Scientist: The target is the bacterial large ribosomal subunit protein uL23: MGREIYLEDVILRPVLSEKTWRGMEEGKYTFEVAADAGKNEIRTAVEGLFGVKVERVWVMNRSGKPRRTRLDRRHGRTRGERRAIVQLAPGHKIDIVG

The starting binder is this nanobody: QLQLVESGGGLVQAGGSLRLSCTASGSAYTLGWFRQGPGKEREFVASITVITGSTYYVDSVKGRFTISRDNAKNTLYLQMNSLKSEDTAVYYCAAGSTFRRYEYDHWGKGTRVTVSS

In silico complex, binder last:
């Protein structure tokens, strides 16, 4: 128990695009999340950070393997991006702009 | 690109107060203040998470310093009360591109605070 694990280490930042802005009208919010975050961990973090009730969570991994060179394998290391879409319960919203 | 401009530094007597300001040109998810005395030991002072409003402080300034933000002016403040000589430093405004309270990738040029005994 000597390590602090913050909710901000699970939910890192919002993902903002025209598509995700449209989803907010339906109560869906997209976040970049920790690479090893599971659905229950994400639900708990969103509910704790924003004071909302989450109805559903979808997770996706994006292989964000930027090509450095074909000769640089970096010992099998892969840096992907994990995202989650959360559906809030009716009547709940998150003010992403602040 | 995000730019940060600090102001409000100066010379003050121990026990006095100063208020630092930082105007941001752009958006960030975490804003904070760091300080560096002579040498190279930049240290965390305080932060505020923009969306949640949560604040965090290093123990040595708790109860004396207050971080706040004016959303309308996109301005970050640090109210420094009961100043001590060990608070003498260049104070830097910092901004982070995640919600993490200690991770920052944009920095201002700093404003000097000198606390005389």
């Amino acid at each position: 128990m000597g390590r602090e694990i913050y909710l901000e280490d699970v939910i890192l930042r919002p993902v903002l695009s025209e598509k995700t802005w449209r989803g907010m009208e339906e109560g869906k919010y997209t976040f970049e999340v920790a690479a090893d975050a599971g659905k229950n961990e994400i639900r708990t973090a969103v509910e704790g950070l924003f004071g909302v009730k989450v109805e559903r969570v979808w997770v996706m991994n994006r292989s964000g393997k930027p090509r450095r060179t074909r000769l640089d394998r970096r010992h099998g290391r892969t840096r992907g991006e994990r995202r989650a879409i959360v559906q809030l319960a009716p009547g709940h919203k998150i003010d992403i702009v602040g | 690109q995000l730019q940060l401009v600090e102001s409000g530094g100066g010379l003050v007597q121990a026990g006095g107060s100063l208020r630092l300001s930082c105007t941001a040109s752009g958006s960030a998810y975490t804003l904070g203040w760091f300080r560096q005395g002579p040498g190279k030991e930049r240290e965390f002072v305080a932060s505020i998470t923009v969306i949640t409003g949560s604040t965090y402080y290093v123990d040595s300034v708790k109860g004396r310093f207050t971080i706040s933000r004016d959303n309308a002016k996109n301005t970050l403040y640090l109210q420094m009360n009961s100043l001590k000589s060990e608070d003498t430093a260049v104070y830097y405004c910092a901004a982070g591109s995640t919600f993490r309270r200690y991770e920052y990738d944009h920095w201002g040029k700093g404003t000097r605070v000198t606390v005389s005994s």

Where do they meet?

Colleague: Numbering each chain sequentially, without an antibody scheme, the target's site includes strand residues Leu12, Arg13 and Pro14, helix residues Glu8, Asp9, Leu49 and Phe50, and loop residues such as Tyr6 and Ile11. All structures and outcomes here come from comparing computed interfaces, and none is measured.

Scientist: What does the binder swap Y56I do?

Colleague: Tyr56 hydrogen-bonds to target Glu8. The variant ranks worse than the start and has no reliable pose, perhaps because isoleucine cannot supply that bond.

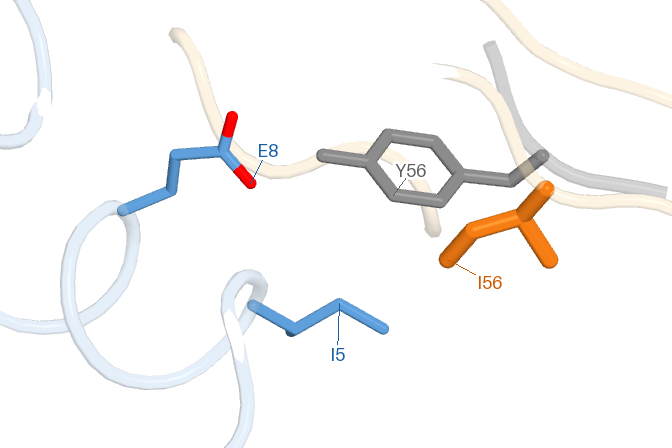
Y56I near target Ile5 and Glu8, with the old side chain gray, the new one orange and target residues blue. Here and below, any dashes link polar atoms that lie close in one sampled model; only those that persist from model to model count as bonds in the text.

Scientist: And F99H?

Colleague: Phe99 lies against target Glu8, Ile11, Leu12, Arg13, Pro14, Phe31 and Phe50, and its backbone hydrogen-bonds to that of Leu12. Histidine is predicted to diminish binding sharply. Its placement is uncertain, but a polar ring probably suits this largely hydrophobic patch poorly.

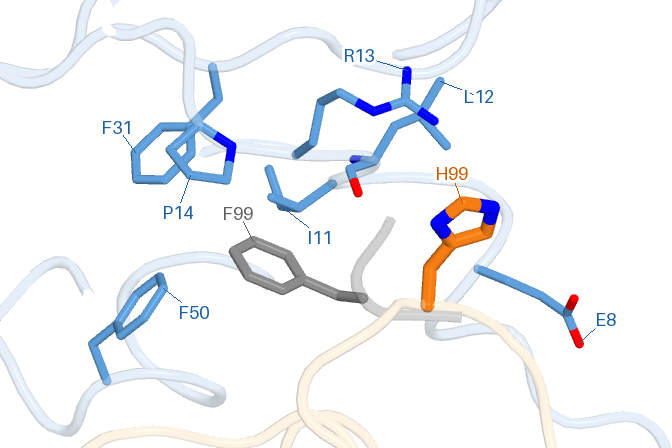
F99H among target residues including Ile11, Leu12, Phe31 and Phe50.

Scientist: How about R100Y?

Colleague: Arg100 forms a salt bridge with target Asp9 and rests on Leu12. This step ranks far worse, with no dependable pose. Tyrosine lacks the positive charge that pairs with Asp9, a likely cause.

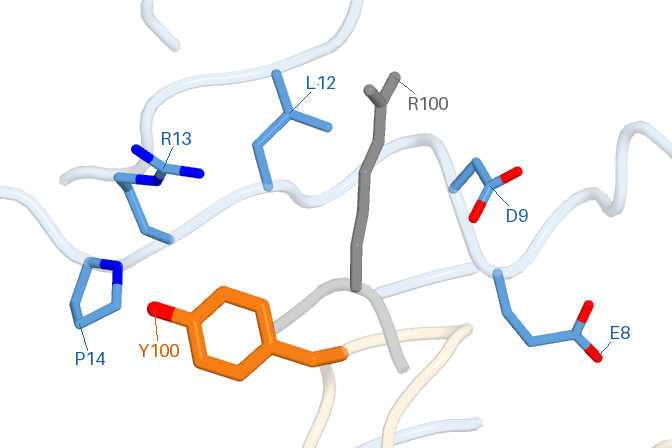
R100Y beside target Glu8, Asp9, Leu12, Arg13 and Pro14.

Scientist: What about R100L?

Colleague: It replaces the same partner of target Asp9 and Leu12, and also ranks far worse. The contacts are unresolved, but hydrophobic bulk apparently cannot stand in for the salt bridge.

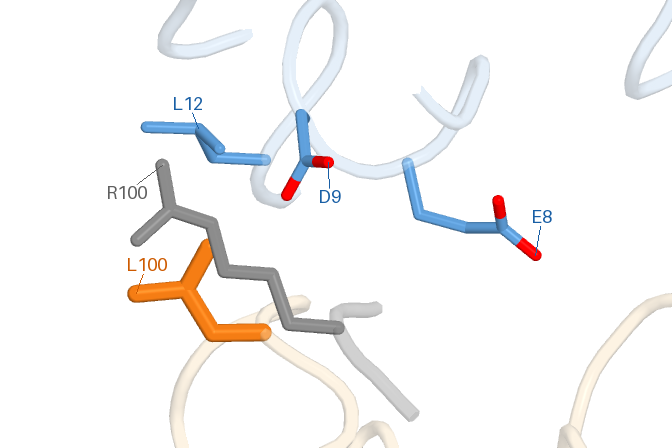
R100L overlaid on the earlier design's pose, near target Glu8, Asp9 and Leu12.

Scientist: What happens with I51F/R101I?

Colleague: Ile51 touches target Phe50 and Ile96, while the binder's Arg101 leans on target Tyr6 and forms a salt bridge with Glu8. Predicted binding is greatly diminished, and no clear pose emerges. Crowding by the new ring or the lost charge could be responsible.

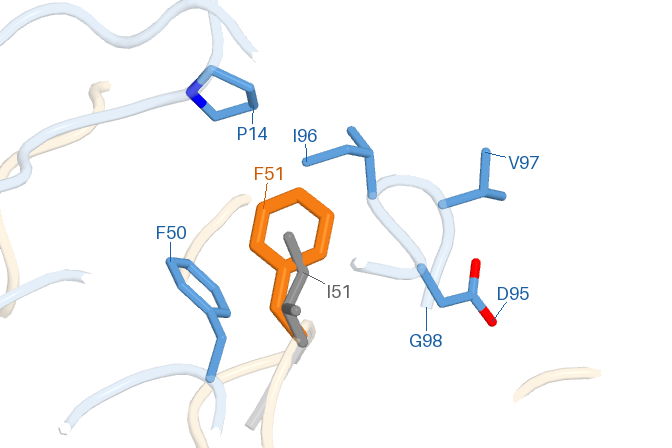
I51F overlaid on the earlier design's pose, near target Pro14, Phe50 and Ile96.

Scientist: And Y29D?

Colleague: Tyr29 sits against target Arg13 and Pro14. Aspartate ranks far worse and leaves the pose in doubt. An acid near arginine might look attractive, but the ring's broad packing surface probably matters more.

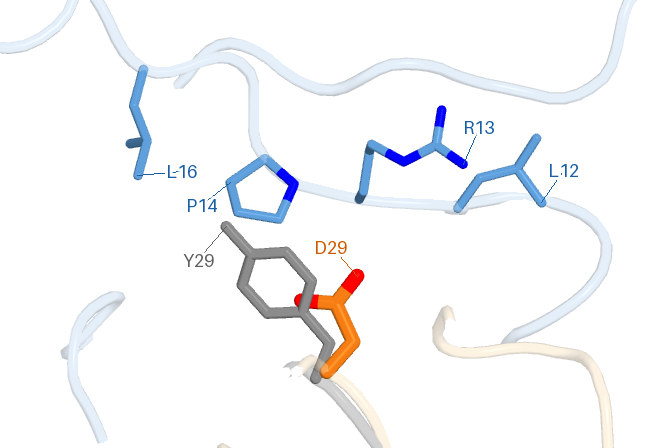
Y29D overlaid on the earlier design's pose, near target Leu12, Arg13, Pro14 and Leu16.

Scientist: How does R100Q fare?

Colleague: Here glutamine replaces the arginine touching target Asp9 and Leu12. It ranks far worse, without a trustworthy pose. A neutral hydrogen-bond donor seems a poor substitute for a charged one.

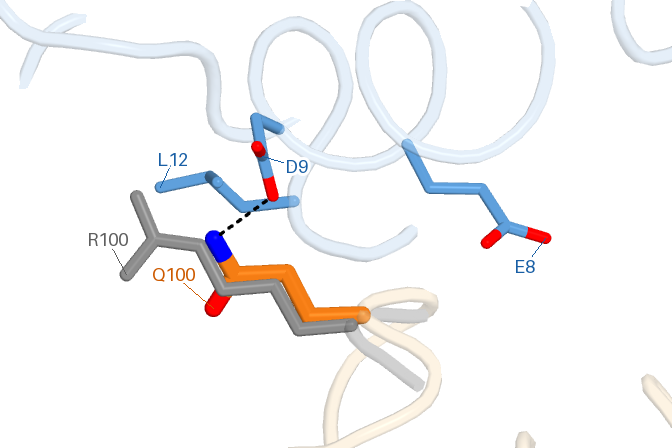
R100Q beside target Glu8, Asp9 and Leu12.

Scientist: What about Y29I/F99Y?

Colleague: Both original rings touch target Arg13 and Pro14, with Phe99 also covering the hydrophobic patch. The pair ranks worse, and its contacts are uncertain. Losing one ring or adding a polar hydroxyl to the other might explain it.

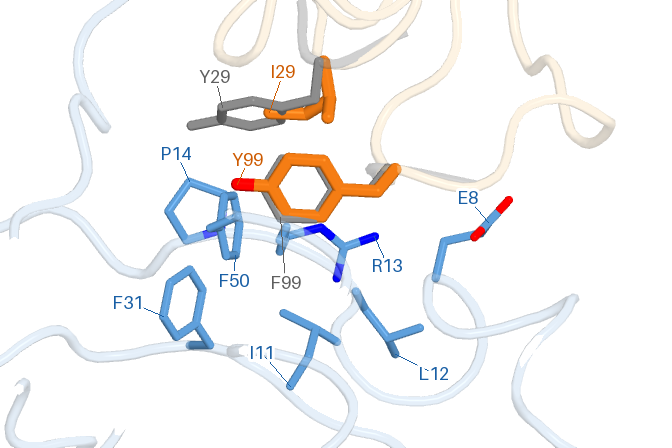
Y29I/F99Y with target residues including Leu12, Arg13, Pro14 and Phe50.

Scientist: And Y102Q?

Colleague: Tyr102 only grazes target Tyr6. Glutamine is predicted to diminish binding and gives no settled pose. So light a contact does not readily explain the loss.

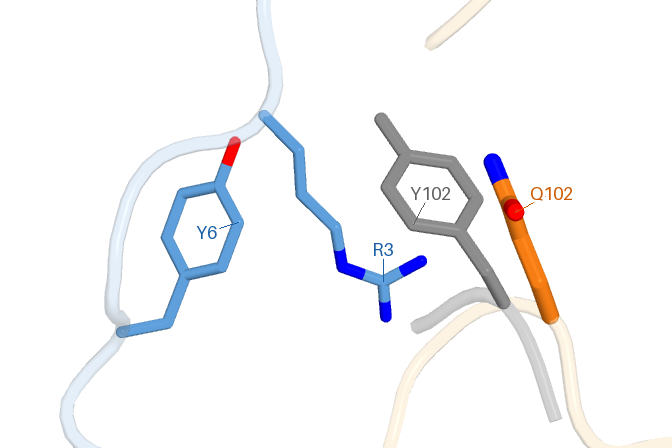
Y102Q near target Arg3 and Tyr6.

Scientist: What does R100N do?

Colleague: It puts a short amide where arginine meets target Asp9 and Leu12. It ranks worse, again with an uncertain pose. Lost charge is the likely common thread at this position, though it does not explain why asparagine costs less than the other replacements.

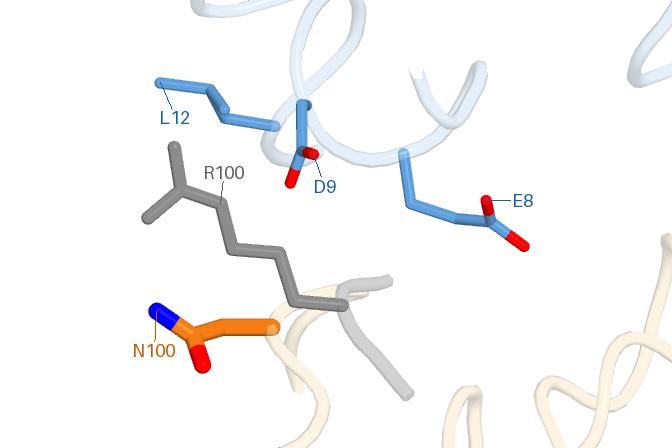
R100N beside target Glu8, Asp9 and Leu12.

Scientist: How about T52Y/R100L?

Colleague: Thr52 touches target Leu49, and Arg100 engages target Asp9 and Leu12. This step ranks far worse and cannot be placed reliably. R100L alone already carries a large penalty, so it says little about tyrosine at 52.

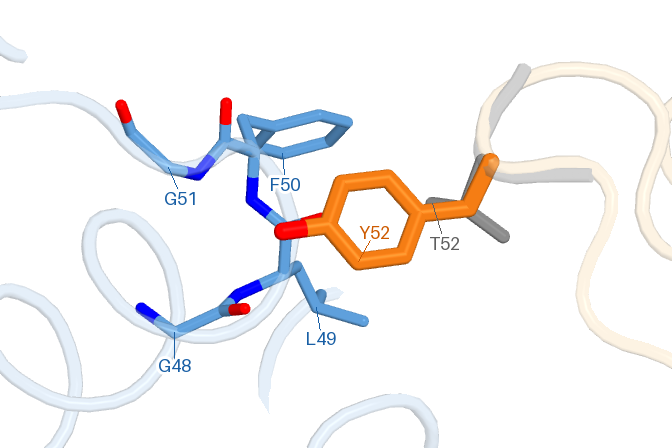
T52Y overlaid on the earlier design's pose, near target Gly48, Leu49, Phe50 and Gly51.

Scientist: And I51L/T52S?

Colleague: Ile51 contacts target Phe50 and Ile96, and Thr52 contacts target Leu49. Together the swaps rank worse, so the start remains the best design so far. The pose is unclear. Losing threonine's methyl group may loosen the packing, but neither swap is isolated.

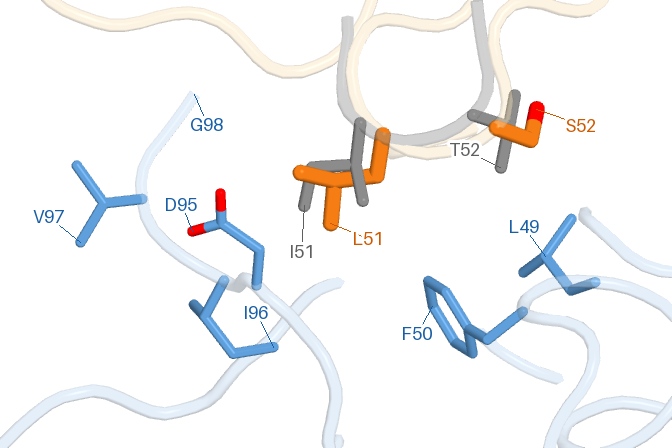
I51L/T52S with target residues including Leu49, Phe50 and Ile96.

Scientist: What happens with Y29V/F99I?

Colleague: These replace the rings on target Arg13, Pro14 and the adjoining hydrophobic patch. The design ranks far worse, with no convincing pose. Shorter side chains that branch near the backbone may fit poorly at either position.

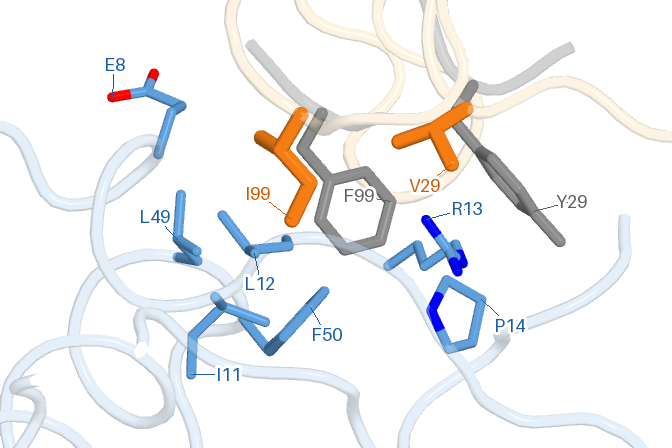
Y29V/F99I with target residues including Leu12, Arg13, Pro14 and Phe50.

Scientist: How about I51L/F99M?

Colleague: Ile51 and Phe99 both touch target Phe50, with the first also on Ile96 and the second spanning the patch around Leu12. The pair ranks far better and becomes the best design so far. Leu51 keeps its predecessor's contacts and adds target Pro14. Met99 lies against target Glu8, Leu12 and Leu49, retaining the backbone bond to Leu12, and the binder's Arg101 gains packing against target Glu8. Flexible, nonpolar methionine may let the surfaces settle together, although the credit belongs to the pair.

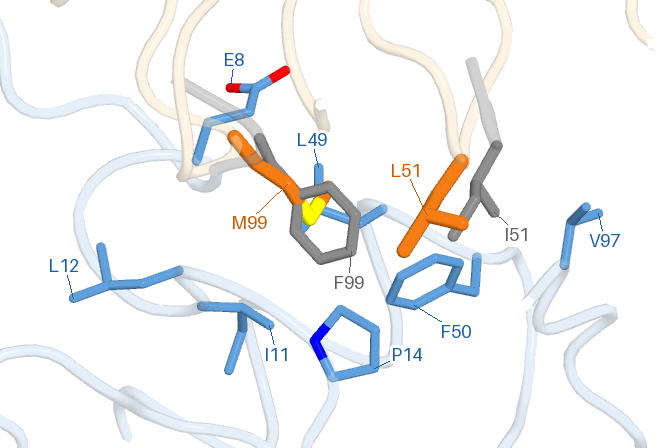
I51L/F99M among target residues including Glu8, Leu12, Pro14, Leu49 and Phe50.

Scientist: From that design, what does Y104M do?

Colleague: Tyr104 has no consistent contact with the target. The swap is predicted to boost binding and is carried forward. Met104 makes no lasting contact either, so the contacts leave this gain unexplained.

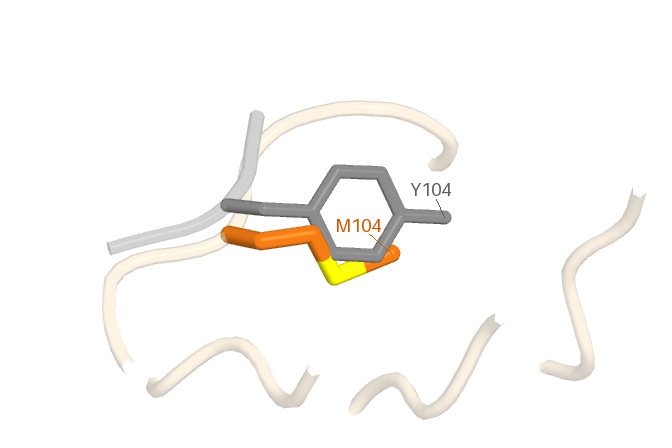
Y104M, with no target residue close enough to be drawn.

Scientist: And Y56M?

Colleague: Tyr56 still hydrogen-bonds to target Glu8. Methionine ranks far worse than the best design so far, and the pose becomes unreliable. Like isoleucine, it lacks the hydroxyl and the ring, suggesting that tyrosine's bond or shape matters here.

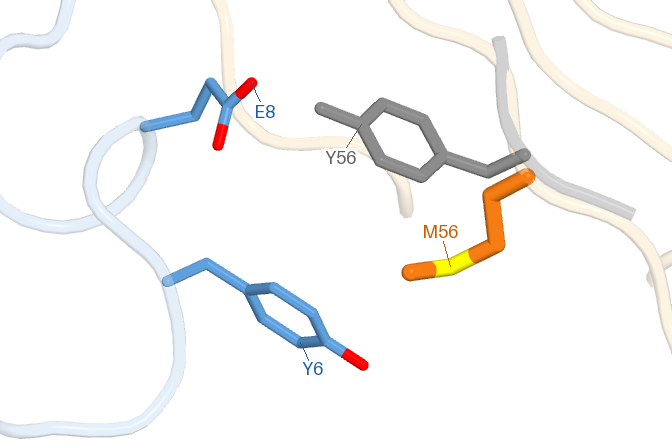
Y56M near target Tyr6 and Glu8.

Scientist: What about T49N?

Colleague: The binder's Thr49 just brushes target Glu8. Asparagine ranks better and joins the best design so far. Its own contact stays marginal, but Met99 gains target Ile11 while Leu51 loses target Ile96. The benefit may be indirect, through a small shift in how the binder sits.

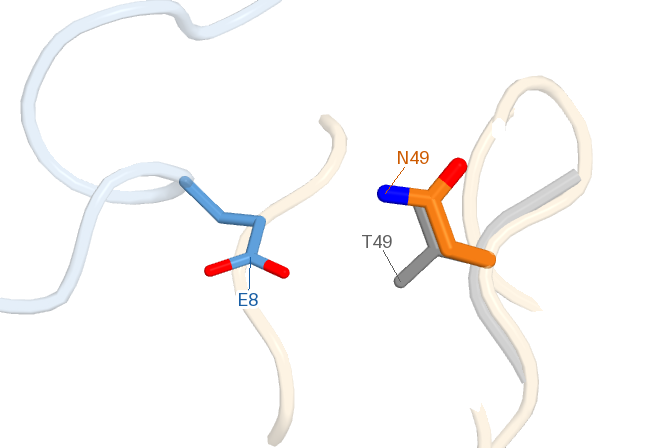
T49N beside target Glu8.

Scientist: How does S27N fare?

Colleague: Ser27 makes no persistent target contact. The ranking is essentially unchanged, and serine stays. Asparagine finds no steady partner either, which probably explains the indifference.

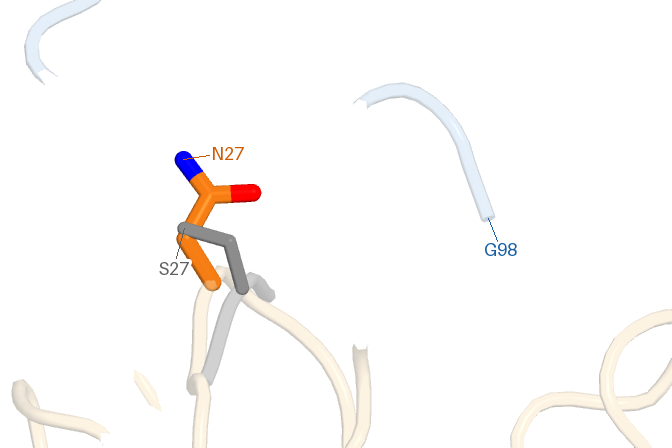
S27N near target Gly98.

Scientist: And T98I?

Colleague: The binder's Thr98 rests on target Leu12. Isoleucine is predicted to diminish binding greatly and is not kept. It contacts target Arg13 instead, so trading a hydroxyl for more hydrocarbon may displace the loop carrying Met99 and Arg100.

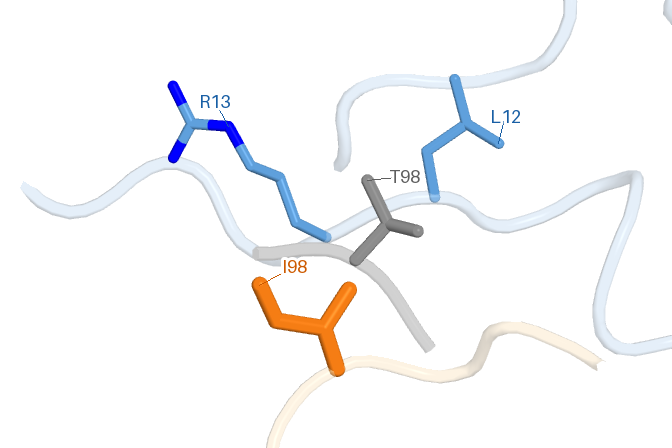
T98I beside target Leu12 and Arg13.

Scientist: Which design ranks best overall?

Colleague: The one carrying T49N/I51L/F99M/Y104M, which ranks far better than the start and has a confidently predicted interface: QLQLVESGGGLVQAGGSLRLSCTASGSAYTLGWFRQGPGKEREFVASINVLTGSTYYVDSVKGRFTISRDNAKNTLYLQMNSLKSEDTAVYYCAAGSTMRRYEMDHWGKGTRVTVSS

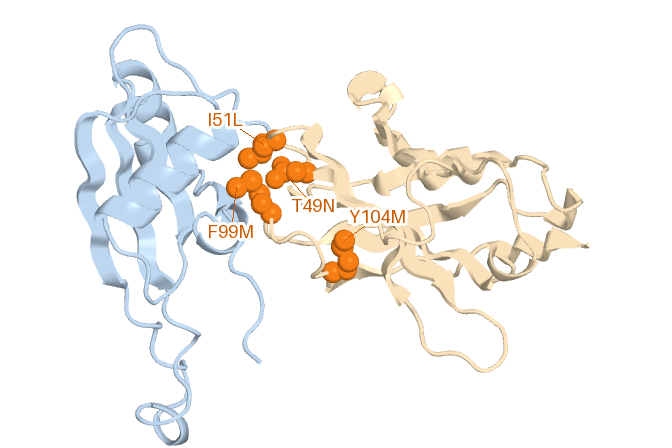
The whole final complex, with the target pale blue, the binder pale orange and side chains that differ from the start as orange spheres.

Scientist: So what does this target want from a binder?

Colleague: The predictions favor a hydrophobic center flanked by partners for the target's acids. At the center, Met99 contacts target Glu8, Ile11, Leu12 and Phe50 and bonds backbone to backbone with Leu12. It is favored together with Leu51, which rests on target Pro14. Around them, the best design keeps aromatic Tyr29 on target Arg13 and Pro14, small Thr98 on target Leu12, Thr52 on target Leu49 and Phe50, and Tyr102 on target Tyr6.

For the acids, the predictions favor Arg100 opposite target Asp9 and Tyr56 hydrogen-bonding to target Glu8. The binder's Arg101 also pairs with Glu8, though no swap isolates its contribution. Asn49 and Met104 improve the ranking with little or no direct contact. The predictions argue against neutral residues at binder position 100, histidine at 99, aspartate at 29, isoleucine at 98, and nonpolar chains in place of Tyr56.